Designing a minibinder against a zinc-binding dehydrogenase from Actinomycetes

The target is a zinc-binding dehydrogenase from Actinomycetes, and the sequence shown may be only one domain of it.
Target sequence: MSVPTTMLSPVPDNVADVQAATLPTAGVTALRSLELGGLVLAKRVLISGATGGVGRIAVQLARAAGAHVTALVRNATVSAPLLHELGAREVIERLEGDFDLVIDCVGGAVFGQAAEHLAQRGILVNIATQSPDQTVSFRAGRFDRSPGAKIYTLNQWDESAAQGGAANDLARLCALVADGRLDGKAEYEGSWREPEIAVEALLKRTIGGKAVLHVG
Starting binder sequence: MIEELKDLLSSASYFEIDTDDKTEIVVGFNNSDDEVLADLVIIYRSKRIVVDGSITVDDFFEAI

Folding the sequences together gives this model.
Amino acid sequence: MSVPTTMLSPVPDNVADVQAATLPTAGVTALRSLELGGLVLAKRVLISGATGGVGRIAVQLARAAGAHVTALVRNATVSAPLLHELGAREVIERLEGDFDLVIDCVGGAVFGQAAEHLAQRGILVNIATQSPDQTVSFRAGRFDRSPGAKIYTLNQWDESAAQGGAANDLARLCALVADGRLDGKAEYEGSWREPEIAVEALLKRTIGGKAVLHVG
Amino acid sequence: MIEELKDLLSSASYFEIDTDDKTEIVVGFNNSDDEVLADLVIIYRSKRIVVDGSITVDDFFEAI
């Protein structure tokens, strides 16, 4: 098997394999999305789908960058303990207020609502689409009230290619885990002998993060 | 050892891995748009690497 060196990072000795396994795709997506907001120190950052694989990493990265983090979830009573631990200042079920950066991990109606809640020169980073045929609507006058606001469609593979690969992002994420500033929060760890349990749970969305399996 | 691995990776365009019984793999599964993708941590001859390059579960099983 041949792997491009631009798409890999060494794993530090003090980073567990389970933690490292949570960082590809979801972690790189979170990091690229956060950087599109520029300097977020003391700014308002909204993360939708905050209990998902991307969202739980994005909350921690935004907190580490000094943002005021609001997490948008389906059930705040269930999700708030985890999200406050990860660094969310607020956990909400209904979108309110205005934001300098939105990382939208849900799409659909949440995408449309987020477009109406951007601060001036704010950016909505769209990561997820619920269906390729779904229409998203928002009131143009609500978006227009925020001069210089942007909507950015993020494809993690395209972003990594444009910056010469993901190696540096993986190294930065590993360093944050090594320093105790990032926890991938794997929700399932098991064996290759029973892979169907993890795959089925992810497809049915009965677990919110990543499942990690050991092949040996 | 991590510095030796960094030096090796900086001088090469590809990292070659034999998927034999001496290779240990930890797989993170990720749900993306109704697909499950495999993200790899590979332990090859005491070298531990994490790879950003998700493959389908089926393609991963065919590779090992």
């Amino acid at each position: 098997m041949s792997v491009p060196t631009t798409m890999l990072s060494p794993v530090p000795d003090n980073v567990a394999d389970v933690q490292a396994a949570t960082l590809p795709t979801a972690g790189v997506t979170a990091l690229r999305s956060l950087e599109l907001g520029g300097l977020v120190l003391a700014k308002r950052v909204l993360i939708s789908g905050a209990t998902g694989g991307v969202g739980r990493i994005a909350v921690q990265l935004a907190r580490a960058a000094g943002a005021h983090v609001t997490a948008l979830v389906r059930n705040a009573t269930v999700s708030a303990p985890l999200l406050h631990e990860l660094g969310a200042r607020e956990v909400i079920e209904r979108l309110e207020g205005d934001f300098d950066l939105v990382i939208d991990c849900v799409g659909g109606a949440v995408f449309g609502q987020a477009a109406e809640h951007l601060a001036q020169r704010g950016i909505l980073v769209n990561i997820a689409t619920q269906s390729p045929d779904q229409t998203v609507s928002f009131r143009a006058g609500r978006f227009d009230r925020s001069p210089g606001a942007k909507i950015y469609t993020l494809n993690q593979w395209d972003e990594s290619a444009a910056q010469g690969g993901a190696a540096n992002d993986l190294a930065r994420l590993c360093a944050l885990v090594a320093d105790g500033r990032l926890d991938g929060k794997a929700e399932y760890e098991g064996s290759w002998r029973e892979p169907e349990i993890a795959v089925e749970a992810l497809l049915k969305r009965t677990i919110g993060g990543k499942a990690v399996l050991h092949v040996g | 050892m991590i510095e030796e691995l960094k030096d090796l990776l900086s001088s090469a365009s590809y990292f070659e891995i034999d998927t034999d019984d001496k290779t240990e793999i930890v797989v993170g599964f990720n749900n993306s748009d109704d697909e499950v993708l495999a993200d790899l941590v590979i332990i090859y001859r005491s070298k531990r690497i994490v790879v950003d390059g998700s493959i389908t579960v089926d393609d991963f099983f065919e590779a090992i």
Everything here about structure or binding comes from computation, and none of it has been measured.

How does V27I + F61K affect this binder, compared with the starting design? Val27 lies in the binder's second strand and Phe61 in its second helix. The model cannot settle how the starting design sits on the target, so what these residues touch is unknown. The new design probably matches the starting one. It has no settled arrangement either, so the contacts cannot say why, and neither mutation is kept.

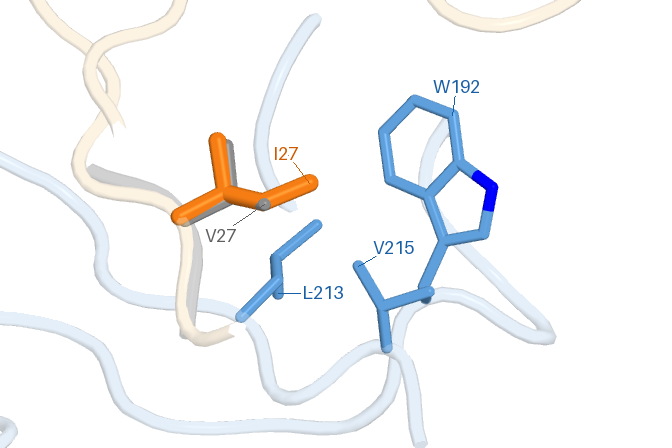
Close-up of V27I, with the old side chain in gray, the new one in orange and target residues Trp192, Leu213 and Val215 in blue. Here and below, any dashes link polar atoms that lie close in one sampled model; the text goes by what most predictions agree on, which may be fewer bonds.

Now take E16L + R48H, again on the starting design. Glu16 is in the binder's first strand and Arg48 in its fourth, and their partners are still unknown. Would you tag this variant better, worse or tie? The predicted tag is worse, so both mutations are dropped. Each one removes a charge from the binder, since histidine is mostly neutral, but without a reliable pose nothing shows which loss matters.

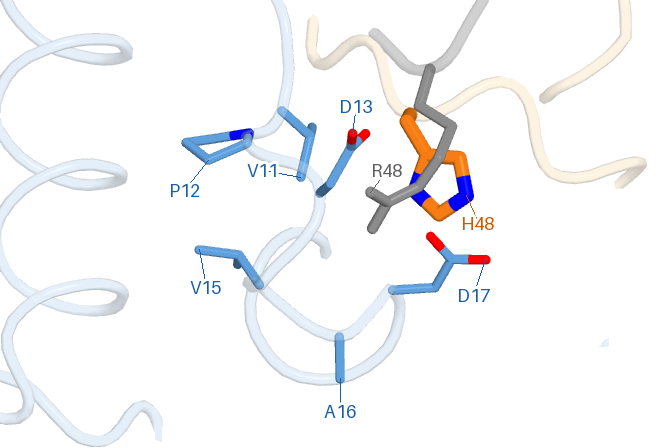
Close-up of R48H, with target residues Val11, Pro12, Asp13, Val15, Ala16 and Asp17 drawn.

Is Y14L + I17V + N30V + V50A expected to increase the binder's affinity for the target? Tyr14 and Ile17 are in the first strand, Asn30 is in the second and Val50 in the fourth, all with contacts still undefined. No; a decrease is expected, and the starting design stays the best design so far. Three of the four mutations shrink a side chain, which may cost nonpolar surface, but the contacts cannot confirm it.

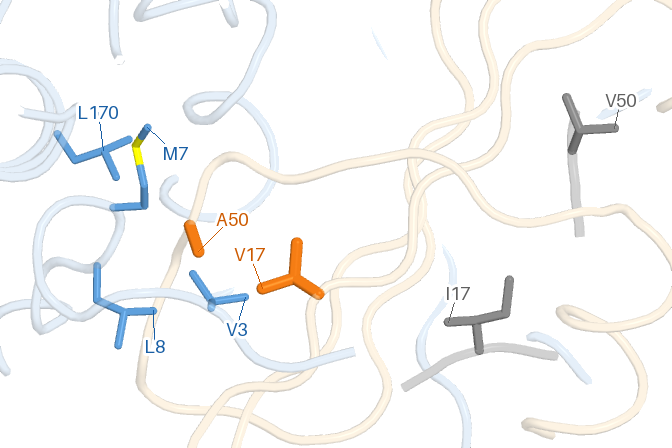
Close-up of V50A and I17V, with the old binder laid onto the new pose and target residues Val3, Met7, Leu8 and Leu170 drawn.

The next design is D52W + G53P, in the loop that follows the fourth strand. The old residues, a charged aspartate and a bare glycine, have no known contacts. After these mutations, does binding to the target go down? No, it is predicted to go up instead, and by a large margin. The binder now has a confident modelled pose. Trp52 lies against the target's Pro24, Thr25, Val28, Gln156, Trp157, Ser160 and Ala166, hydrogen-bonds to Thr25, and pairs backbone to backbone with Met7. Pro53 rests on the target's Met1. A likely reason is that a large aromatic ring suits this mostly nonpolar pocket better than a small charged side chain. Both mutations are carried forward.

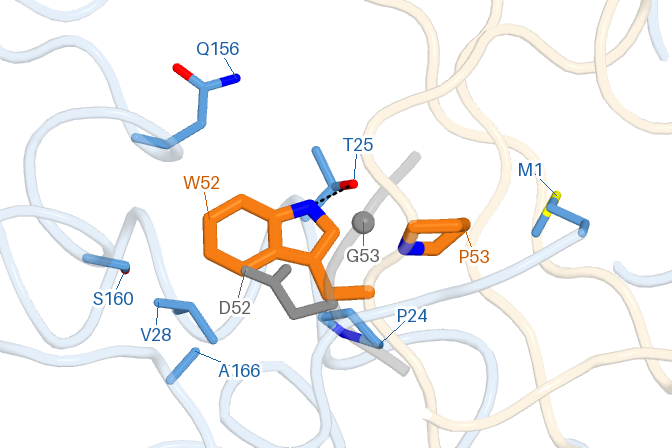
Close-up of D52W and G53P, with target residues Met1, Pro24, Thr25, Val28, Gln156, Ser160 and Ala166 drawn.

With a pose to read, how does I25L + D39E compare with the best design so far? Ile25, in the second strand, makes a backbone-to-backbone hydrogen bond with the target's Val215. Asp39, in the third strand, packs against Pro24 and Thr25 of the target, and its side chain hydrogen-bonds to both the backbone and the side chain of Thr25. The new design probably underperforms by a wide margin, and the mutations are dropped. Leu25 keeps its backbone bond and adds packing on Val215. Glu39 still packs on Pro24 and Thr25 but loses both hydrogen bonds, perhaps because glutamate is longer than aspartate. Elsewhere, the binder's Arg48 also loses a hydrogen bond to the backbone of Asp13.

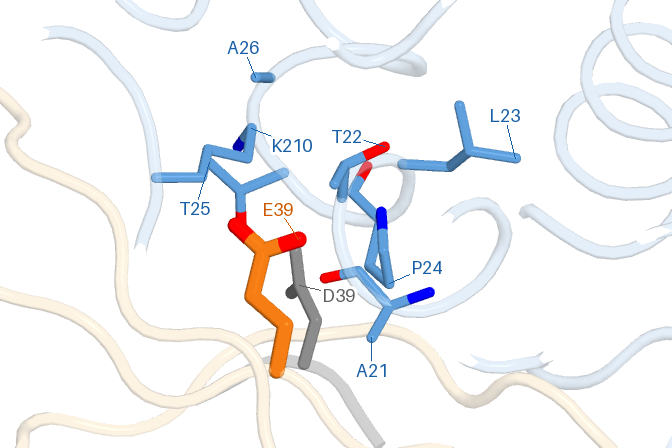
Close-up of D39E, with target residues Ala21, Thr22, Leu23, Pro24, Thr25, Ala26 and Lys210 drawn.

How would you tag L9K + F15Y + L37A + R48H: better, worse or tie? Leu9, in the first helix, packs on the target's Leu8 and Pro10. Phe15 covers Leu8 and pairs its backbone with Val3, while Leu37 only grazes Thr25. Arg48 forms a salt bridge with the target's Asp17, hydrogen-bonds to the backbone of Asp13 and its neighbors, and pairs its own backbone with Val11. The predicted tag is worse, by a large margin, and the modelled pose is no longer reliable. Losing the positive charge that faces Asp17 may contribute, but four mutations came together, so none can be blamed alone. The best design so far stays as it was.

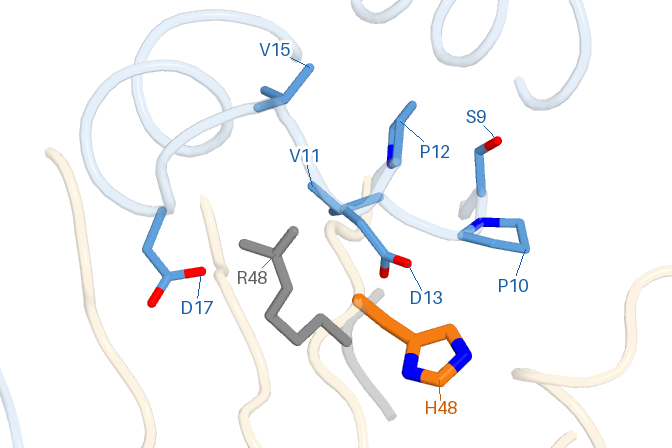
Close-up of R48H, with the variant laid onto the earlier design's pose and target residues Ser9, Pro10, Val11, Pro12, Asp13, Val15 and Asp17 drawn.

Is L5V + F29I expected to increase affinity? Leu5, in the first helix, packs on the target's Pro10. Phe29, in the second strand, covers Ala198, Val199, Leu202, Ala211 and Leu213, and pairs its backbone with Ala211. No; no change is expected, and the mutations are not kept. Val5 still packs on Pro10. Ile29 keeps the backbone pairing and its hold on Leu202, Ala211 and Leu213, but lets go of Ala198 and Val199. Swapping one nonpolar side chain for another probably preserves enough of the fit.

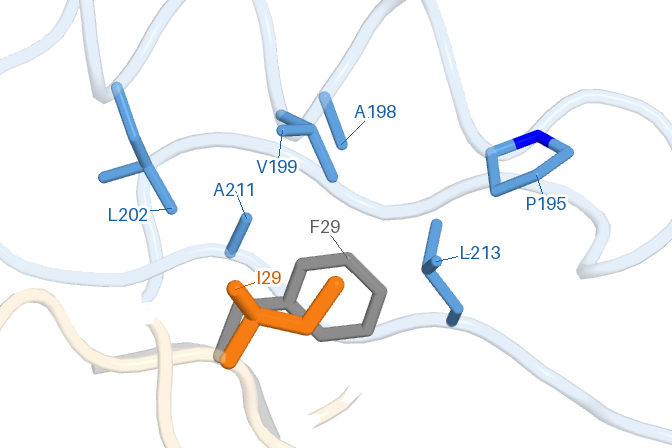
Close-up of F29I, with target residues Pro195, Ala198, Val199, Leu202, Ala211 and Leu213 drawn.

Next comes Y14N + V51L. Tyr14 rests on the target's Pro4, and Val51, in the fourth strand, rests on Val3 and Leu8. Does binding go down? Yes, it is predicted to go down, so the best design so far does not change. Asn14 now touches Val3 instead of Pro4, and Leu51 keeps Leu8 but not Val3. Nearby, Arg48 loses its hydrogen bond to the backbone of Asp13. Asparagine is smaller and more polar than tyrosine, which may suit this nonpolar patch less well, though V51L could equally be at fault.

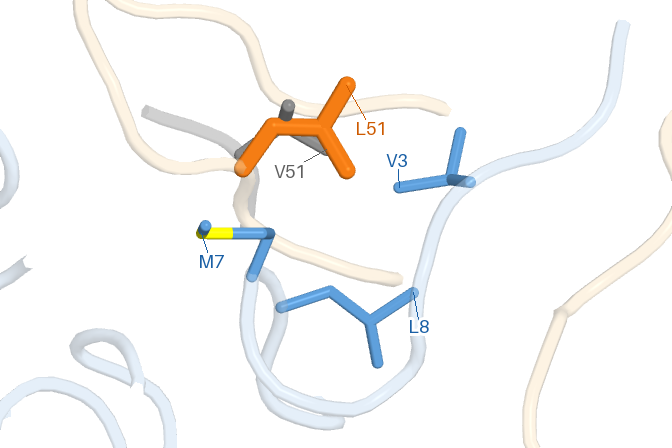
Close-up of V51L, with target residues Val3, Met7 and Leu8 drawn.

How does D33F + F61D measure up against the best design so far? Asp33, in the loop after the second strand, uses its side chain to hydrogen-bond to the backbone of the target's Thr129. Phe61 packs on Pro195 and Val215. The new design probably underperforms, again by a wide margin, and is set aside. Phe33 makes only slight contact with Thr129, and Asp61 meets Trp192 but loses Pro195 and Val215. A negative charge is likely a poor replacement for an aromatic ring against nonpolar residues, although D33F also gives up a hydrogen bond.

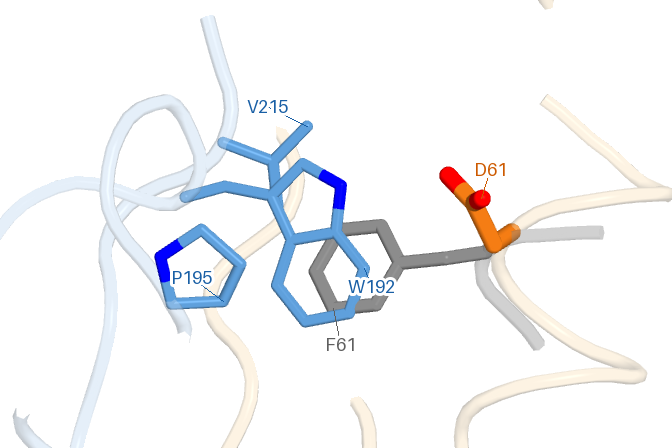
Close-up of F61D, with target residues Trp192, Pro195 and Val215 drawn.

What tag fits I2E + A12L + F29L + N30E? Ile2, near the binder's start, packs on the target's Pro10 and Pro12. Ala12 gives a backbone hydrogen bond to Thr5. Phe29 makes the broad contacts already described, and Asn30 packs on Thr25 and hydrogen-bonds to Lys210. The predicted tag is better, and all four mutations are carried forward. Glu30 now forms a salt bridge with Lys210, a sensible match of opposite charges. Leu12 keeps the bond to Thr5, while Leu29 keeps its backbone pairing but packs only on Leu213. Glu2 hydrogen-bonds to the backbone of Asp13, yet its negative charge lies close to that residue's own. The gain belongs to the group, not to any one mutation.

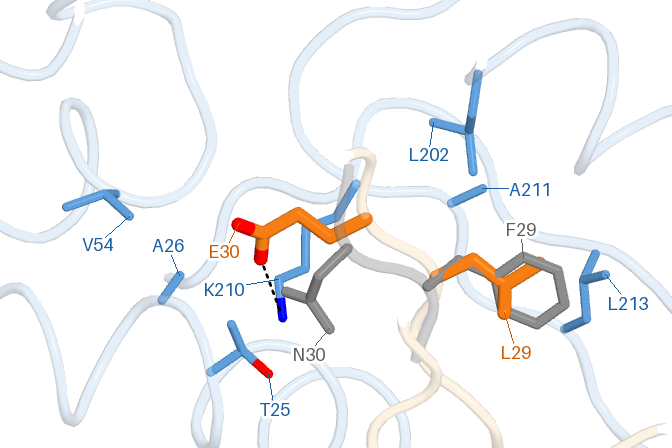
Close-up of F29L and N30E, with target residues Thr25, Ala26, Val54, Leu202, Lys210, Ala211 and Leu213 drawn.

Is D33S + I43E + I49Y + W52Y expected to increase affinity? Asp33 now only brushes Ala128 and Thr129, Ile43 only brushes Asp17, and Ile49 packs on Leu8. Trp52 fills its pocket, which now includes Leu170. No; a large decrease is expected, and nothing is kept. Tyr52 gains a hydrogen bond to the backbone of Gln156 but loses Trp157 and Leu170, probably because its ring is smaller. Tyr49 adds Pro10, while Glu43 finds no lasting partner. The other mutations may share the blame.

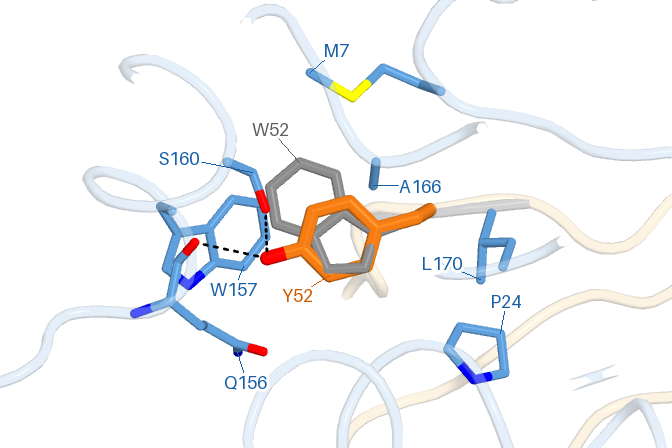
Close-up of W52Y, with target residues Met7, Pro24, Gln156, Trp157, Ser160, Ala166 and Leu170 drawn.

Consider L9K + F15Y + E30G + V41N. In the best design so far, Leu9 packs on Pro10, Phe15 covers Leu8 and pairs with Val3, Glu30 holds Lys210, and Val41, in the third strand, packs on Asp17, Ala20 and Ala21. Does binding go down? Yes, it is predicted to go down, and far down, with no dependable pose left. The best design so far is unchanged. Glycine has no side chain to offer Lys210, so the lost salt bridge is one plausible cause among four mutations.

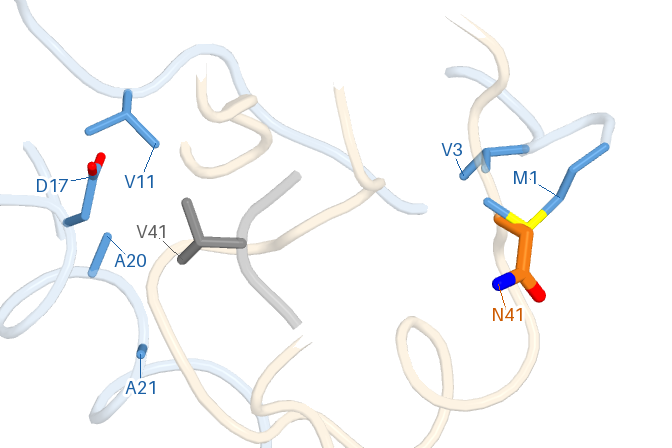
Close-up of V41N, with the variant laid onto the earlier design's pose and target residues Met1, Val3, Val11, Asp17, Ala20 and Ala21 drawn.

How does S32F + I49Y affect the binder? Ser32, at the end of the second strand, has no steady partner on the target, and Ile49 packs on Leu8. The new design probably underperforms the best design so far, so neither mutation is kept. Phe32 does reach Thr25, Thr29, Val54 and Trp157, and Tyr49 touches both Leu8 and Pro10. Meanwhile Trp52 loses Met7, Val28 and Leu170. The new contacts may come at the expense of that tryptophan's fit.

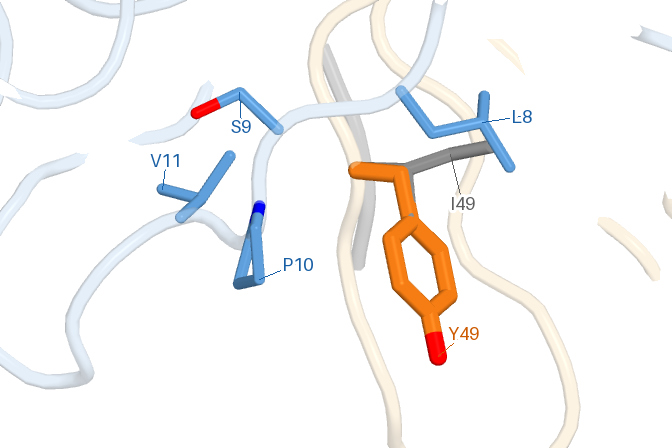
Close-up of I49Y, with target residues Leu8, Ser9, Pro10 and Val11 drawn.

S32F returns, this time as S32F + V57Y. Ser32 is still without a steady partner, and Val57, in the second helix, packs on the target's Val199. Better, worse or tie? The predicted tag is better, and both mutations are carried forward. Phe32 settles on Val54, Ile127 and Gln156, while Tyr57 keeps Val199 and adds Trp192 and Pro195. The larger aromatic side chains probably cover more nonpolar surface, though the two mutations cannot be separated.

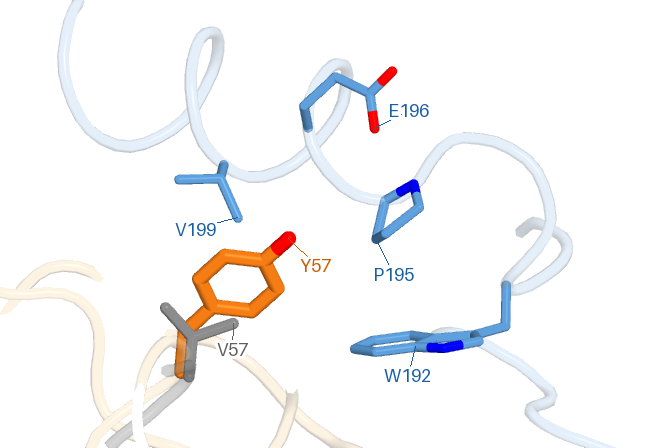
Close-up of V57Y, with target residues Trp192, Pro195, Glu196 and Val199 drawn.

Finally, is I25V + V27I expected to increase affinity? Ile25 pairs its backbone with Val215 and packs on it. Val27 packs on Trp192, Leu213 and Val215, and pairs its backbone with Leu213. No; a decrease is expected, and the mutations are dropped. Ile27 keeps every contact of Val27, while Val25 keeps only its backbone bond. The smaller side chain at position 25 may explain the loss.

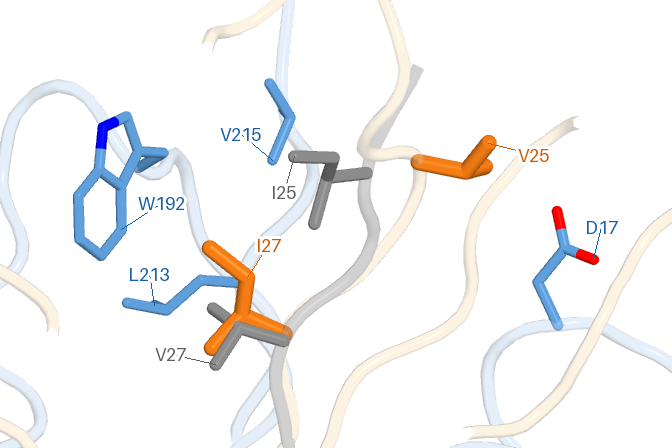
Close-up of V27I and I25V, with target residues Asp17, Trp192, Leu213 and Val215 drawn.

The best design overall is therefore the one that carries D52W + G53P + I2E + A12L + F29L + N30E + S32F + V57Y. It is predicted to bind far better than the starting design, through a confident modelled interface.
Final binder sequence: MEEELKDLLSSLSYFEIDTDDKTEIVVGLENFDDEVLADLVIIYRSKRIVVWPSITYDDFFEAI

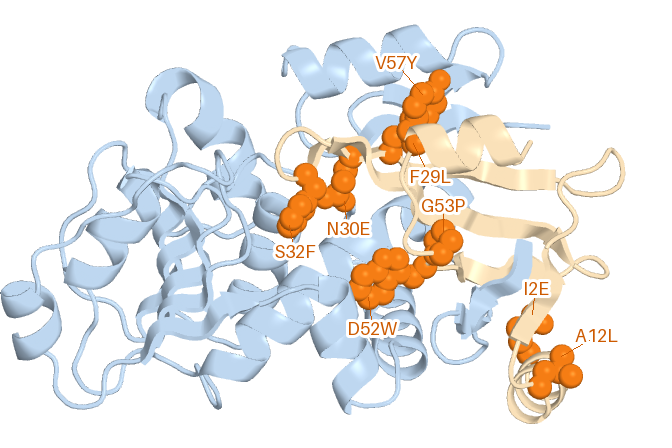
The whole final complex, with the target in pale blue, the binder in pale orange and the side chains that differ from the start as orange spheres.

What does this target want from a binder? The predictions favor a large aromatic side chain at position 52, set among the target's Pro24, Val28, Trp157 and Ala166. Tryptophan came in with G53P in a much better design, and tyrosine was part of a much worse one. Position 57 also seems to welcome an aromatic ring, over Trp192, Pro195 and Val199. Phenylalanine at position 32 depends on its company, since it appears in one design that gains and one that loses.

Charges should answer the target's own. Arg48 faces Asp17, and both designs with histidine there are predicted to be worse. Glu30 faces Lys210, and Asp39 suits Thr25, where the longer glutamate came with a large loss. Glu2 sits near the target's Asp13, so its like charge is a possible weak spot.

Elsewhere the interface favors nonpolar side chains: leucine at 9, phenylalanine at 15 and 61, isoleucine at 25 and valine at 41. Position 29 tolerates isoleucine or leucine in place of phenylalanine. It seems wise to avoid lysine at 9, aspartate at 61 and asparagine at 41, though each was tried only alongside other mutations. Lysine at 61 made no clear difference in the starting design, where no pose was available to judge it.